Scientist: What surface does the binder cover on this cell division inhibitor from Acidobacteriaceae?

Colleague: A largely hydrophobic helical stretch and the loops and strands beside it, with positively charged side chains around the edge.

Scientist: The target sequence is MPRHDHILRHSTTIAAPIDRCFLLSTHIDTVRQTLALTPVAGRTSGHVAMGDRVTWRGWKFLLPQVHHTLITGYCYPTFFQDTQERGRFARFQHDHHLTETPSGTLLEDEVRFALPFGPLGRLVARLILIPHIRKLLRQRFALLKRLAESDAWRDVLTPP

The starting design, a 64-residue minibinder, is DAELIRKIFRALLRVARELEDDDDDGDDDEEAIEREVRDIVEWAMAFADPEDLEDFYRKLKALQ

Structure prediction before any mutation:
């Protein structure tokens, strides 16, 4: 029988070429800005690609947070997937789809996750985690749109 | 905020006891339930902002 994974979907349109949107979406600096975590091991700068690992570290309420991600799918410029290799979720998978449109690019994200705590975990996910992840997705898309539709993308994608 | 965390712990523990599988003979399960609740609270502390935790507490209280 299928398990009760939580699924969130979010989409936006960006008035920019698909290649620019993809490069911004896979850039470590963009992820850092939306997660408020620091990449400390693995791919810590530049763009992620198939098989890359990133260890993210930060603090909430003076507690250390560590999250280990792995890029498990990658098809430039239309798709990439990051999963939790090790961390606080029982399962975590984030699919990123990009599609060319007449006016730019459609971004469609799907986050699928489960907590390890059984029925209590499912309740906790509904009450705090789903709203939190939805907020992070909105913030990510707002940042990507802002960067891609202005000249700011040059600061991100151009080496110093 | 330690006080908010303790409030969340107590509220979540009450919810967890109401949600336990209905054998209701789980004296042996009380320690496991408390451990699970503690793990979830620590998880929430590591993940959520203070405003998210206040909202979480409010939602837990509404279940009671």
């Amino acid at each position: 029988m299928p398990r009760h994974d939580h699924i969130l979907r979010h989409s936006t349109t960006i008035a920019a070429p698909i290649d620019r949107c993809f490069l911004l979406s896979t850039h470590i600096d963009t992820v850092r800005q939306t997660l408020a975590l620091t990449p400390v091991a693995g791919r810590t700068s530049g763009h992620v690609a198939m098989g890359d690992r990133v260890t993210w570290r930060g603090w909430k309420f003076l507690l250390p947070q560590v999250h280990h991600t792995l890029i498990t799918g990658y098809c430039y410029p239309t798709f990439f997937q990051d999963t939790q290799e090790r961390g606080r979720f029982a399962r975590f998978q984030h699919d990123h789809h990009l599609t060319e449109t007449p006016s730019g690019t459609l971004l469609e994200d799907e986050v699928r996750f489960a907590l390890p705590f059984g029925p209590l975990g499912r309740l906790v996910a509904r009450l705090i985690l789903i709203p939190h992840i939805r907020k992070l997705l909105r913030q990510r898309f707002a940042l990507l749109k802002r960067l891609a539709e202005s000249d700011a993308w040059r600061d991100v994608l151009t080496p110093p | 905020d330690a006080e908010l965390i303790r409030k969340i712990f107590r509220a979540l523990l009450r919810v967890a006891r109401e949600l336990e599988d209905d054998d209701d003979d789980g004296d042996d399960d009380e320690e496991a339930i408390e451990r699970e609740v503690r793990d979830i609270v620590e998880w929430a502390m590591a993940f959520a902002d203070p405003e998210d935790l206040e909202d979480f507490y409010r939602k837990l209280k509404a279940l009671q």

What kind of evidence do we have?

Colleague: The structures and the changes in binding all come from computation, with nothing measured. Each variant is compared with the parent, the best design up to that point.

Scientist: What happens with F47Q and K59I in the binder?

Colleague: Predicted affinity falls sharply, and the variant has no reliable placement on the target. In the parent, F47 on helix 2 rests against target F89 and L129, and its backbone hydrogen-bonds to K60. K59 on helix 3 lies against target L127 and hydrogen-bonds to its backbone. Glutamine gives up the aromatic ring and isoleucine the amino group, so either edit could be responsible.

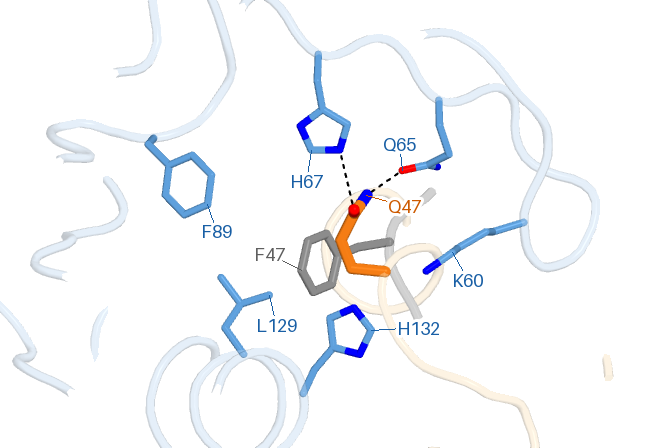
F47Q near target K60, F89, L129 and H132, with the old side chain gray, the new one orange and target residues blue. In every panel, a dashed line is a polar contact in that particular model; the text goes by what most predictions agree on, which may be fewer bonds.

Scientist: And D39N with M45V?

Colleague: Predicted affinity is essentially unchanged. On helix 2, N39 still meets target F117, and V45 keeps methionine's contacts with target F61 and L63. A smaller hydrophobic side chain seems adequate there.

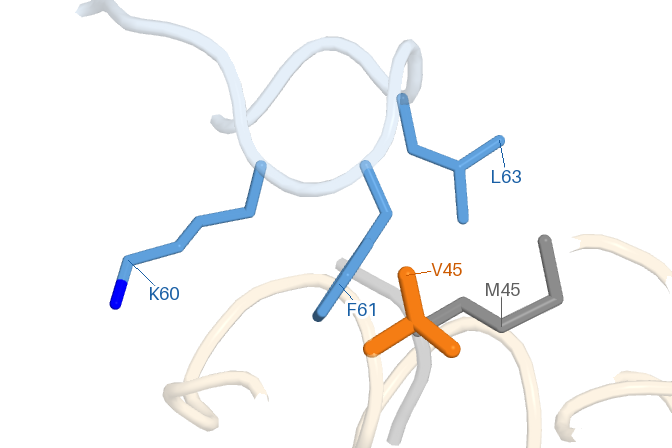
M45V beside target K60, F61 and L63.

Scientist: What about E36V, also on helix 2?

Colleague: Predicted affinity holds steady. Glutamate touches target F117 and L120, while valine reaches only F117. Elsewhere, binder L60 picks up target L127, with no net benefit.

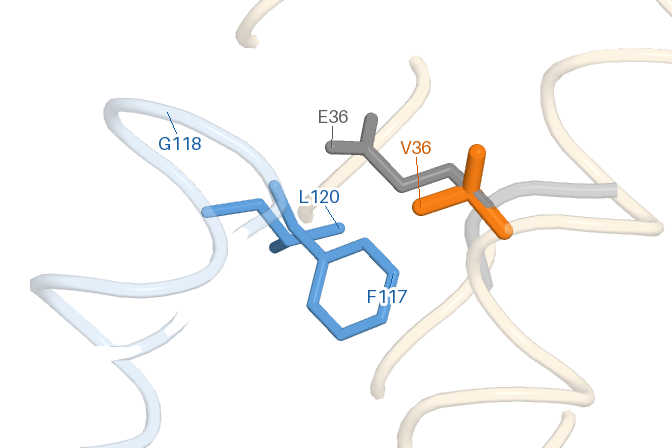
E36V beside target F117, G118 and L120.

Scientist: How does V37W fare?

Colleague: Predicted affinity is far lower. Binder V37 only grazes target L120, and with tryptophan the complex cannot be modelled with confidence. The bulky ring may crowd the interface or the binder's own helices.

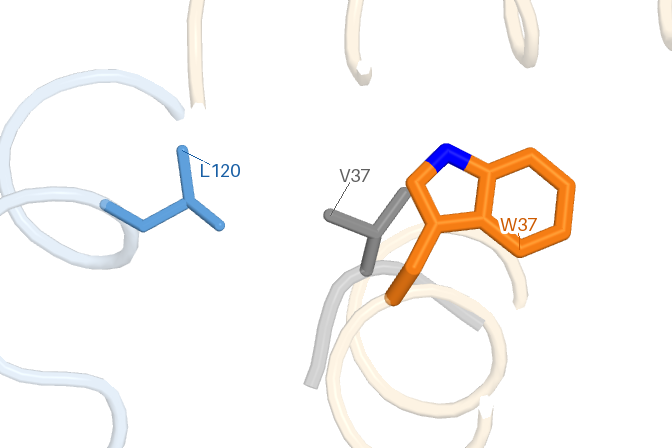
V37W near target L120.

Scientist: And E36R?

Colleague: It leaves predicted affinity about level. Arginine keeps target L120 and loses F117. Since this reverses the charge, charge alone seems to matter little here.

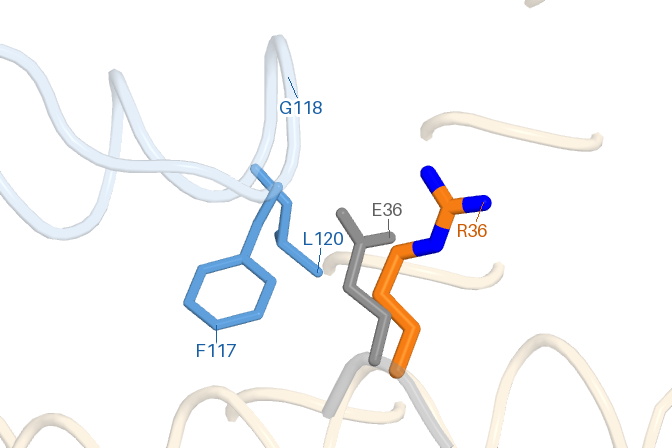
E36R beside target F117, G118 and L120.

Scientist: What do E36Q and A46V do together?

Colleague: There is no real change in predicted affinity. Q36 retains target F117 and L120. Late in helix 2, V46 keeps target Q65 and trades R88 for L63, while binder A48 gains a backbone hydrogen bond to target K60.

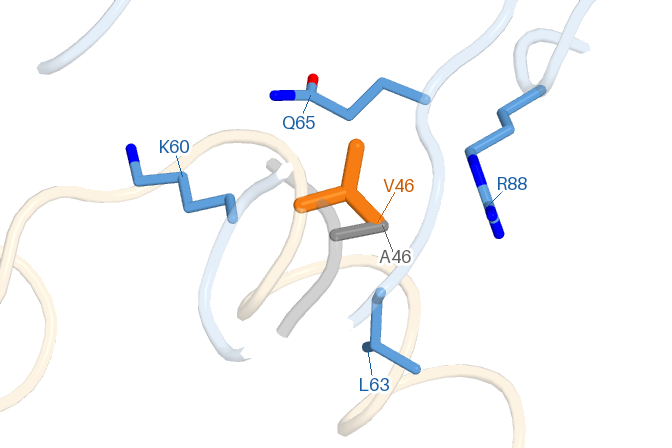
A46V among target K60, L63, Q65 and R88.

Scientist: What about P50G with D52E, on helix 3?

Colleague: Predicted affinity rises greatly, and this variant becomes the parent. Proline rests on target F61, which glycine hardly reaches. E52 keeps aspartate's hydrogen bond to target H132 and salt bridge to K135, but lies against H132 instead of I128. Binder F47 gains I128, while A46 loses target Q65 and D49 loses its salt bridge to K60. The longer acid may fit better, or removing proline may let the backbone settle; the pair does not separate these effects.

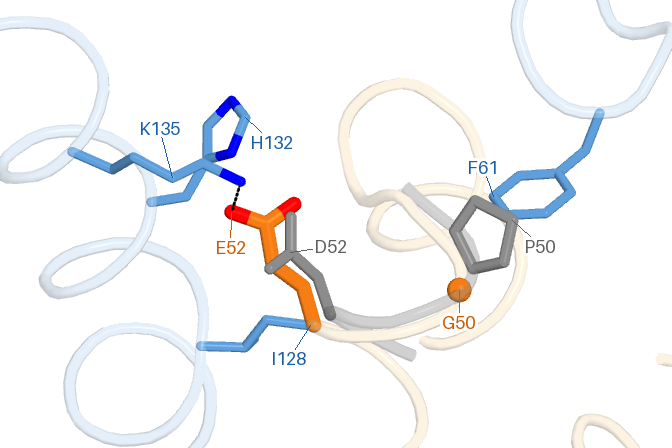
D52E and P50G with target F61, I128, H132 and K135.

Scientist: How about A48Q, in the loop between helices 2 and 3?

Colleague: Predicted affinity falls a long way. Glutamine touches target I128 as alanine does, but binder F47 leaves I128, gaining target F89 and a backbone hydrogen bond to H132. Binder L12 also loses target V124, while A46 regains Q65. The larger side chain probably shifts how this region sits.

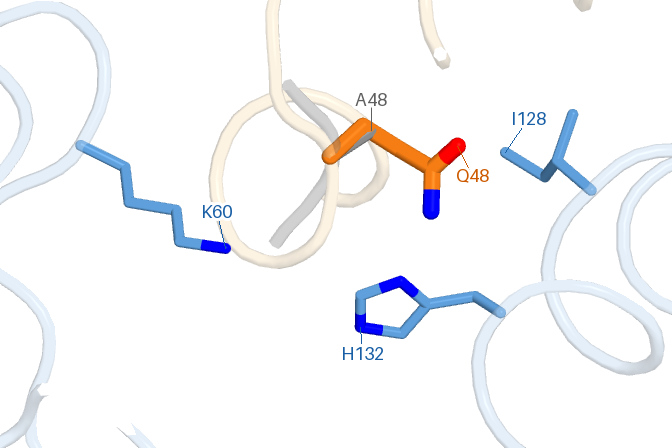
A48Q near target K60, I128 and H132.

Scientist: And M45D with D49Y?

Colleague: Predicted affinity is much lower, with no trustworthy bound arrangement. In this parent, M45 touches target L63, and D49 in the loop forms a salt bridge with target K135. The edits put a charge beside a hydrophobic patch and remove an ion pair, and either could be costly.

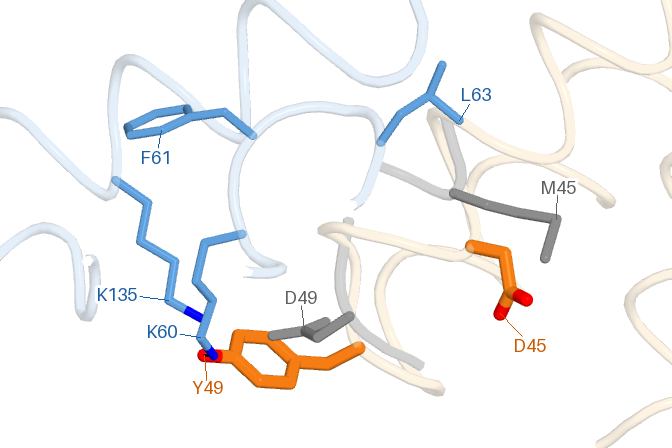
M45D and D49Y with target K60, F61, L63 and K135.

Scientist: What does L12M do on helix 1?

Colleague: Predicted affinity falls. Both side chains touch target L120 and V124, so the contacts do not explain it. Leucine's branched, less flexible shape may simply fit better.

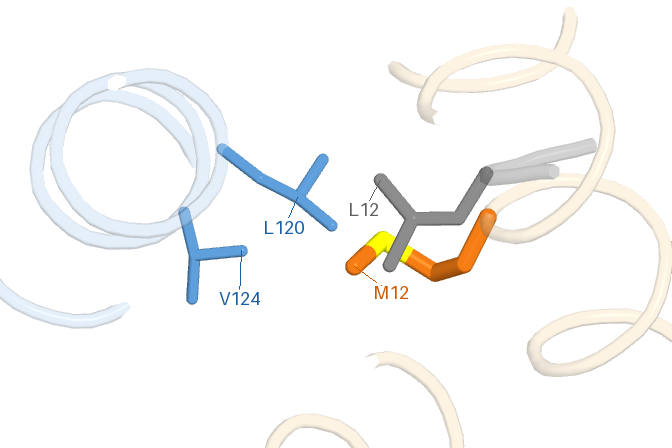
L12M beside target L120 and V124.

Scientist: And G50A?

Colleague: Predicted affinity stays much the same. Alanine restores contact with target F61, which glycine only brushes. That suggests neither this contact nor glycine's particular flexibility matters much.

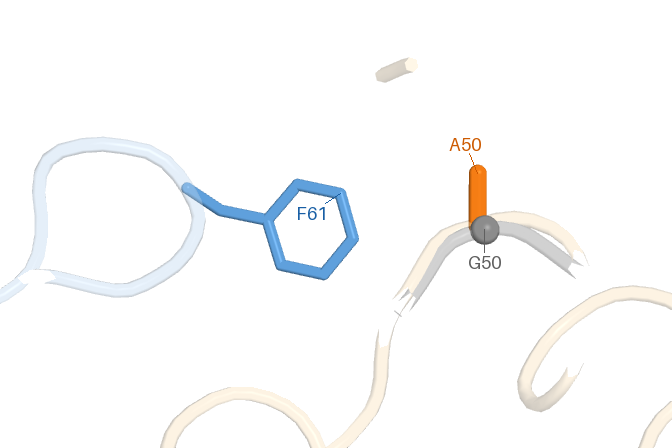
G50A beside target F61.

Scientist: What happens with A48V?

Colleague: The variant has lower predicted affinity. Valine touches target H132 as well as I128, but binder F47 stops resting against both, turning to target R88 and F89 while its backbone hydrogen-bonds to H132. Binder A46 loses a backbone hydrogen bond to target Q65. As with glutamine, extra bulk seems to displace F47.

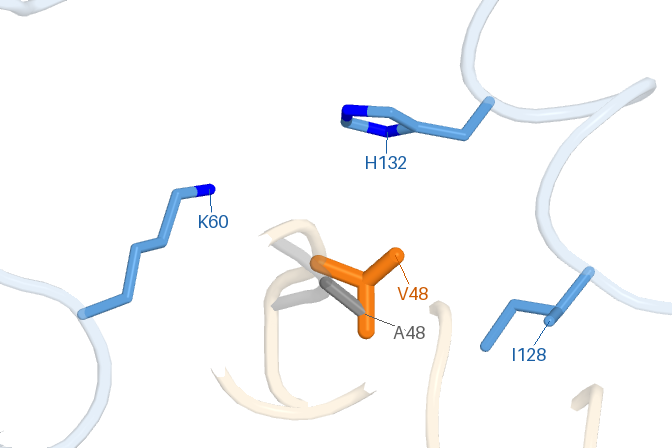
A48V near target K60, I128 and H132.

Scientist: How does E36S come out?

Colleague: Predicted affinity is higher, so the edit carries forward into a new parent. Glutamate now only skims target F117, G118 and L120, whereas serine sits against F117. Binder A48 gains a backbone hydrogen bond to target K60. Meanwhile binder L12 loses V124, D39 loses F117, and W43 loses a hydrogen bond to the target's R88 backbone. A small side chain may sit more comfortably by this loop, though valine brought no gain on the earlier parent, so the cause is uncertain.

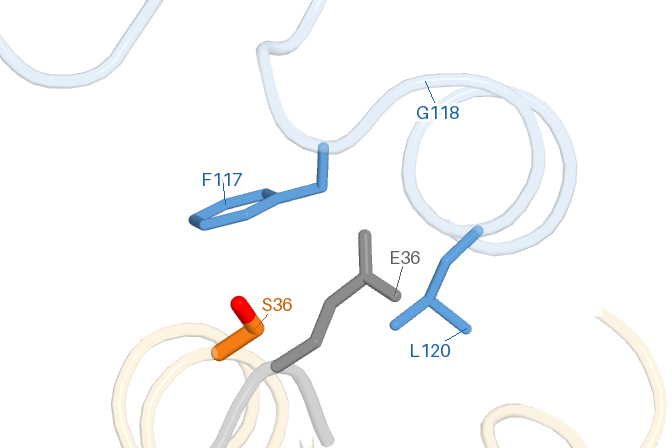
E36S beside target F117, G118 and L120.

Scientist: What about I40L with A48T?

Colleague: Together they lower predicted affinity. L40 on helix 2 keeps target F117, L120 and V124 and adds G121. T48 touches target I128 and H132 in place of alanine's backbone hydrogen bond to K60. Binder F47 loses I128, L129 and H132 and meets target H67 instead. This resembles the other enlargements at 48, although I40L may contribute.

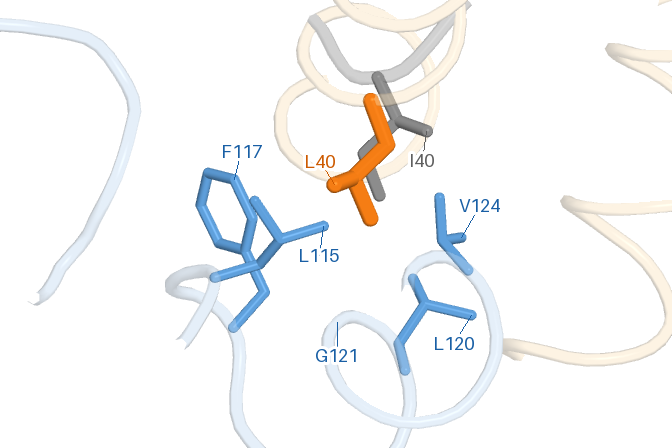
I40L among target L115, F117, L120, G121 and V124.

Scientist: And D23N with W43I?

Colleague: Predicted affinity falls with this pair. Binder position 23 lies in a loop and has no lasting target contact either way. On helix 2, W43 spans target R88, F89, L115 and L129; isoleucine keeps R88 and L115 and adds P116, but misses F89 and L129. Binder F47 also loses target I128. Losing the broad ring is the likelier cause, though it is not isolated.

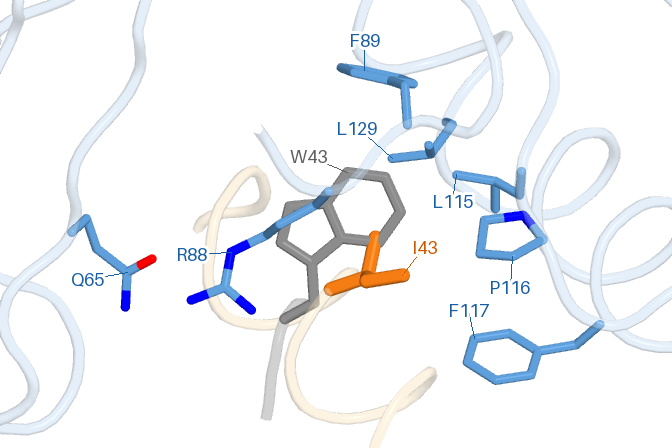
W43I among target R88, F89, L115, P116, F117 and L129.

Scientist: What does A46S do?

Colleague: Predicted affinity hardly moves. Alanine rests against target Q65, while serine only lightly meets K60, L63 and Q65, and binder A48 loses its backbone hydrogen bond to K60. Those contacts seem dispensable, and the parent stays.

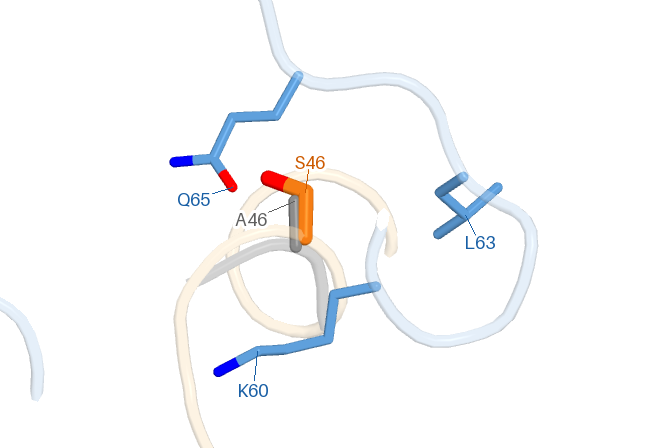
A46S near target K60, L63 and Q65.

Scientist: Which design is best overall?

Colleague: The one carrying E36S, P50G and D52E. Its predicted affinity is far higher than the starting design's, and its interface is modelled with confidence.

Its sequence is DAELIRKIFRALLRVARELEDDDDDGDDDEEAIERSVRDIVEWAMAFADGEELEDFYRKLKALQ

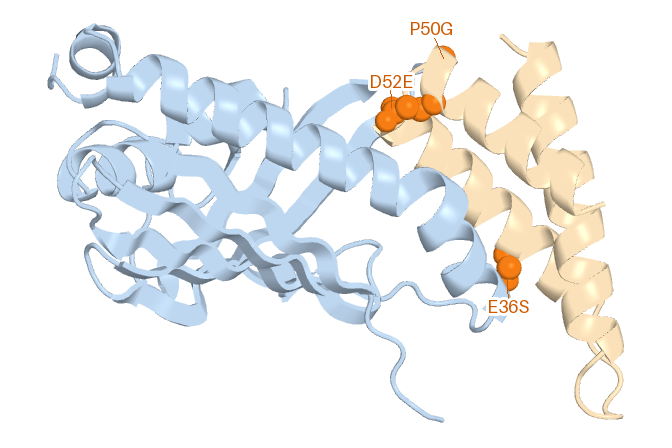
The whole final complex, with the target pale blue, the binder pale orange and the side chains that differ from the start as orange spheres.

Scientist: So what does this target want from a binder?

Colleague: The predictions favor hydrophobic cover along the target's helical stretch: binder L12, A16, L19 and I40 around L120, and F56, L60 and L63 along L123 through I128. Several of these are never edited, so their role rests on modelled contacts alone. Aromatic rings appear to suit 43, against target F89 and L129, and 47, against I128, L129 and H132. At the edge, the favored design has acidic D49 and E52 facing target K135, and K59 bonding to the L127 backbone.

The predictions also favor small residues: serine at 36, alanine at 48, and glycine or alanine at 50. Position 45 takes methionine or valine, and 39 and 46 tolerate modest changes. They argue against tryptophan at 37, methionine at 12 and enlarging 48. On the weaker evidence of paired edits, they also discourage a charge at 45, or giving up the rings at 43 and 47, the acid at 49 or the lysine at 59.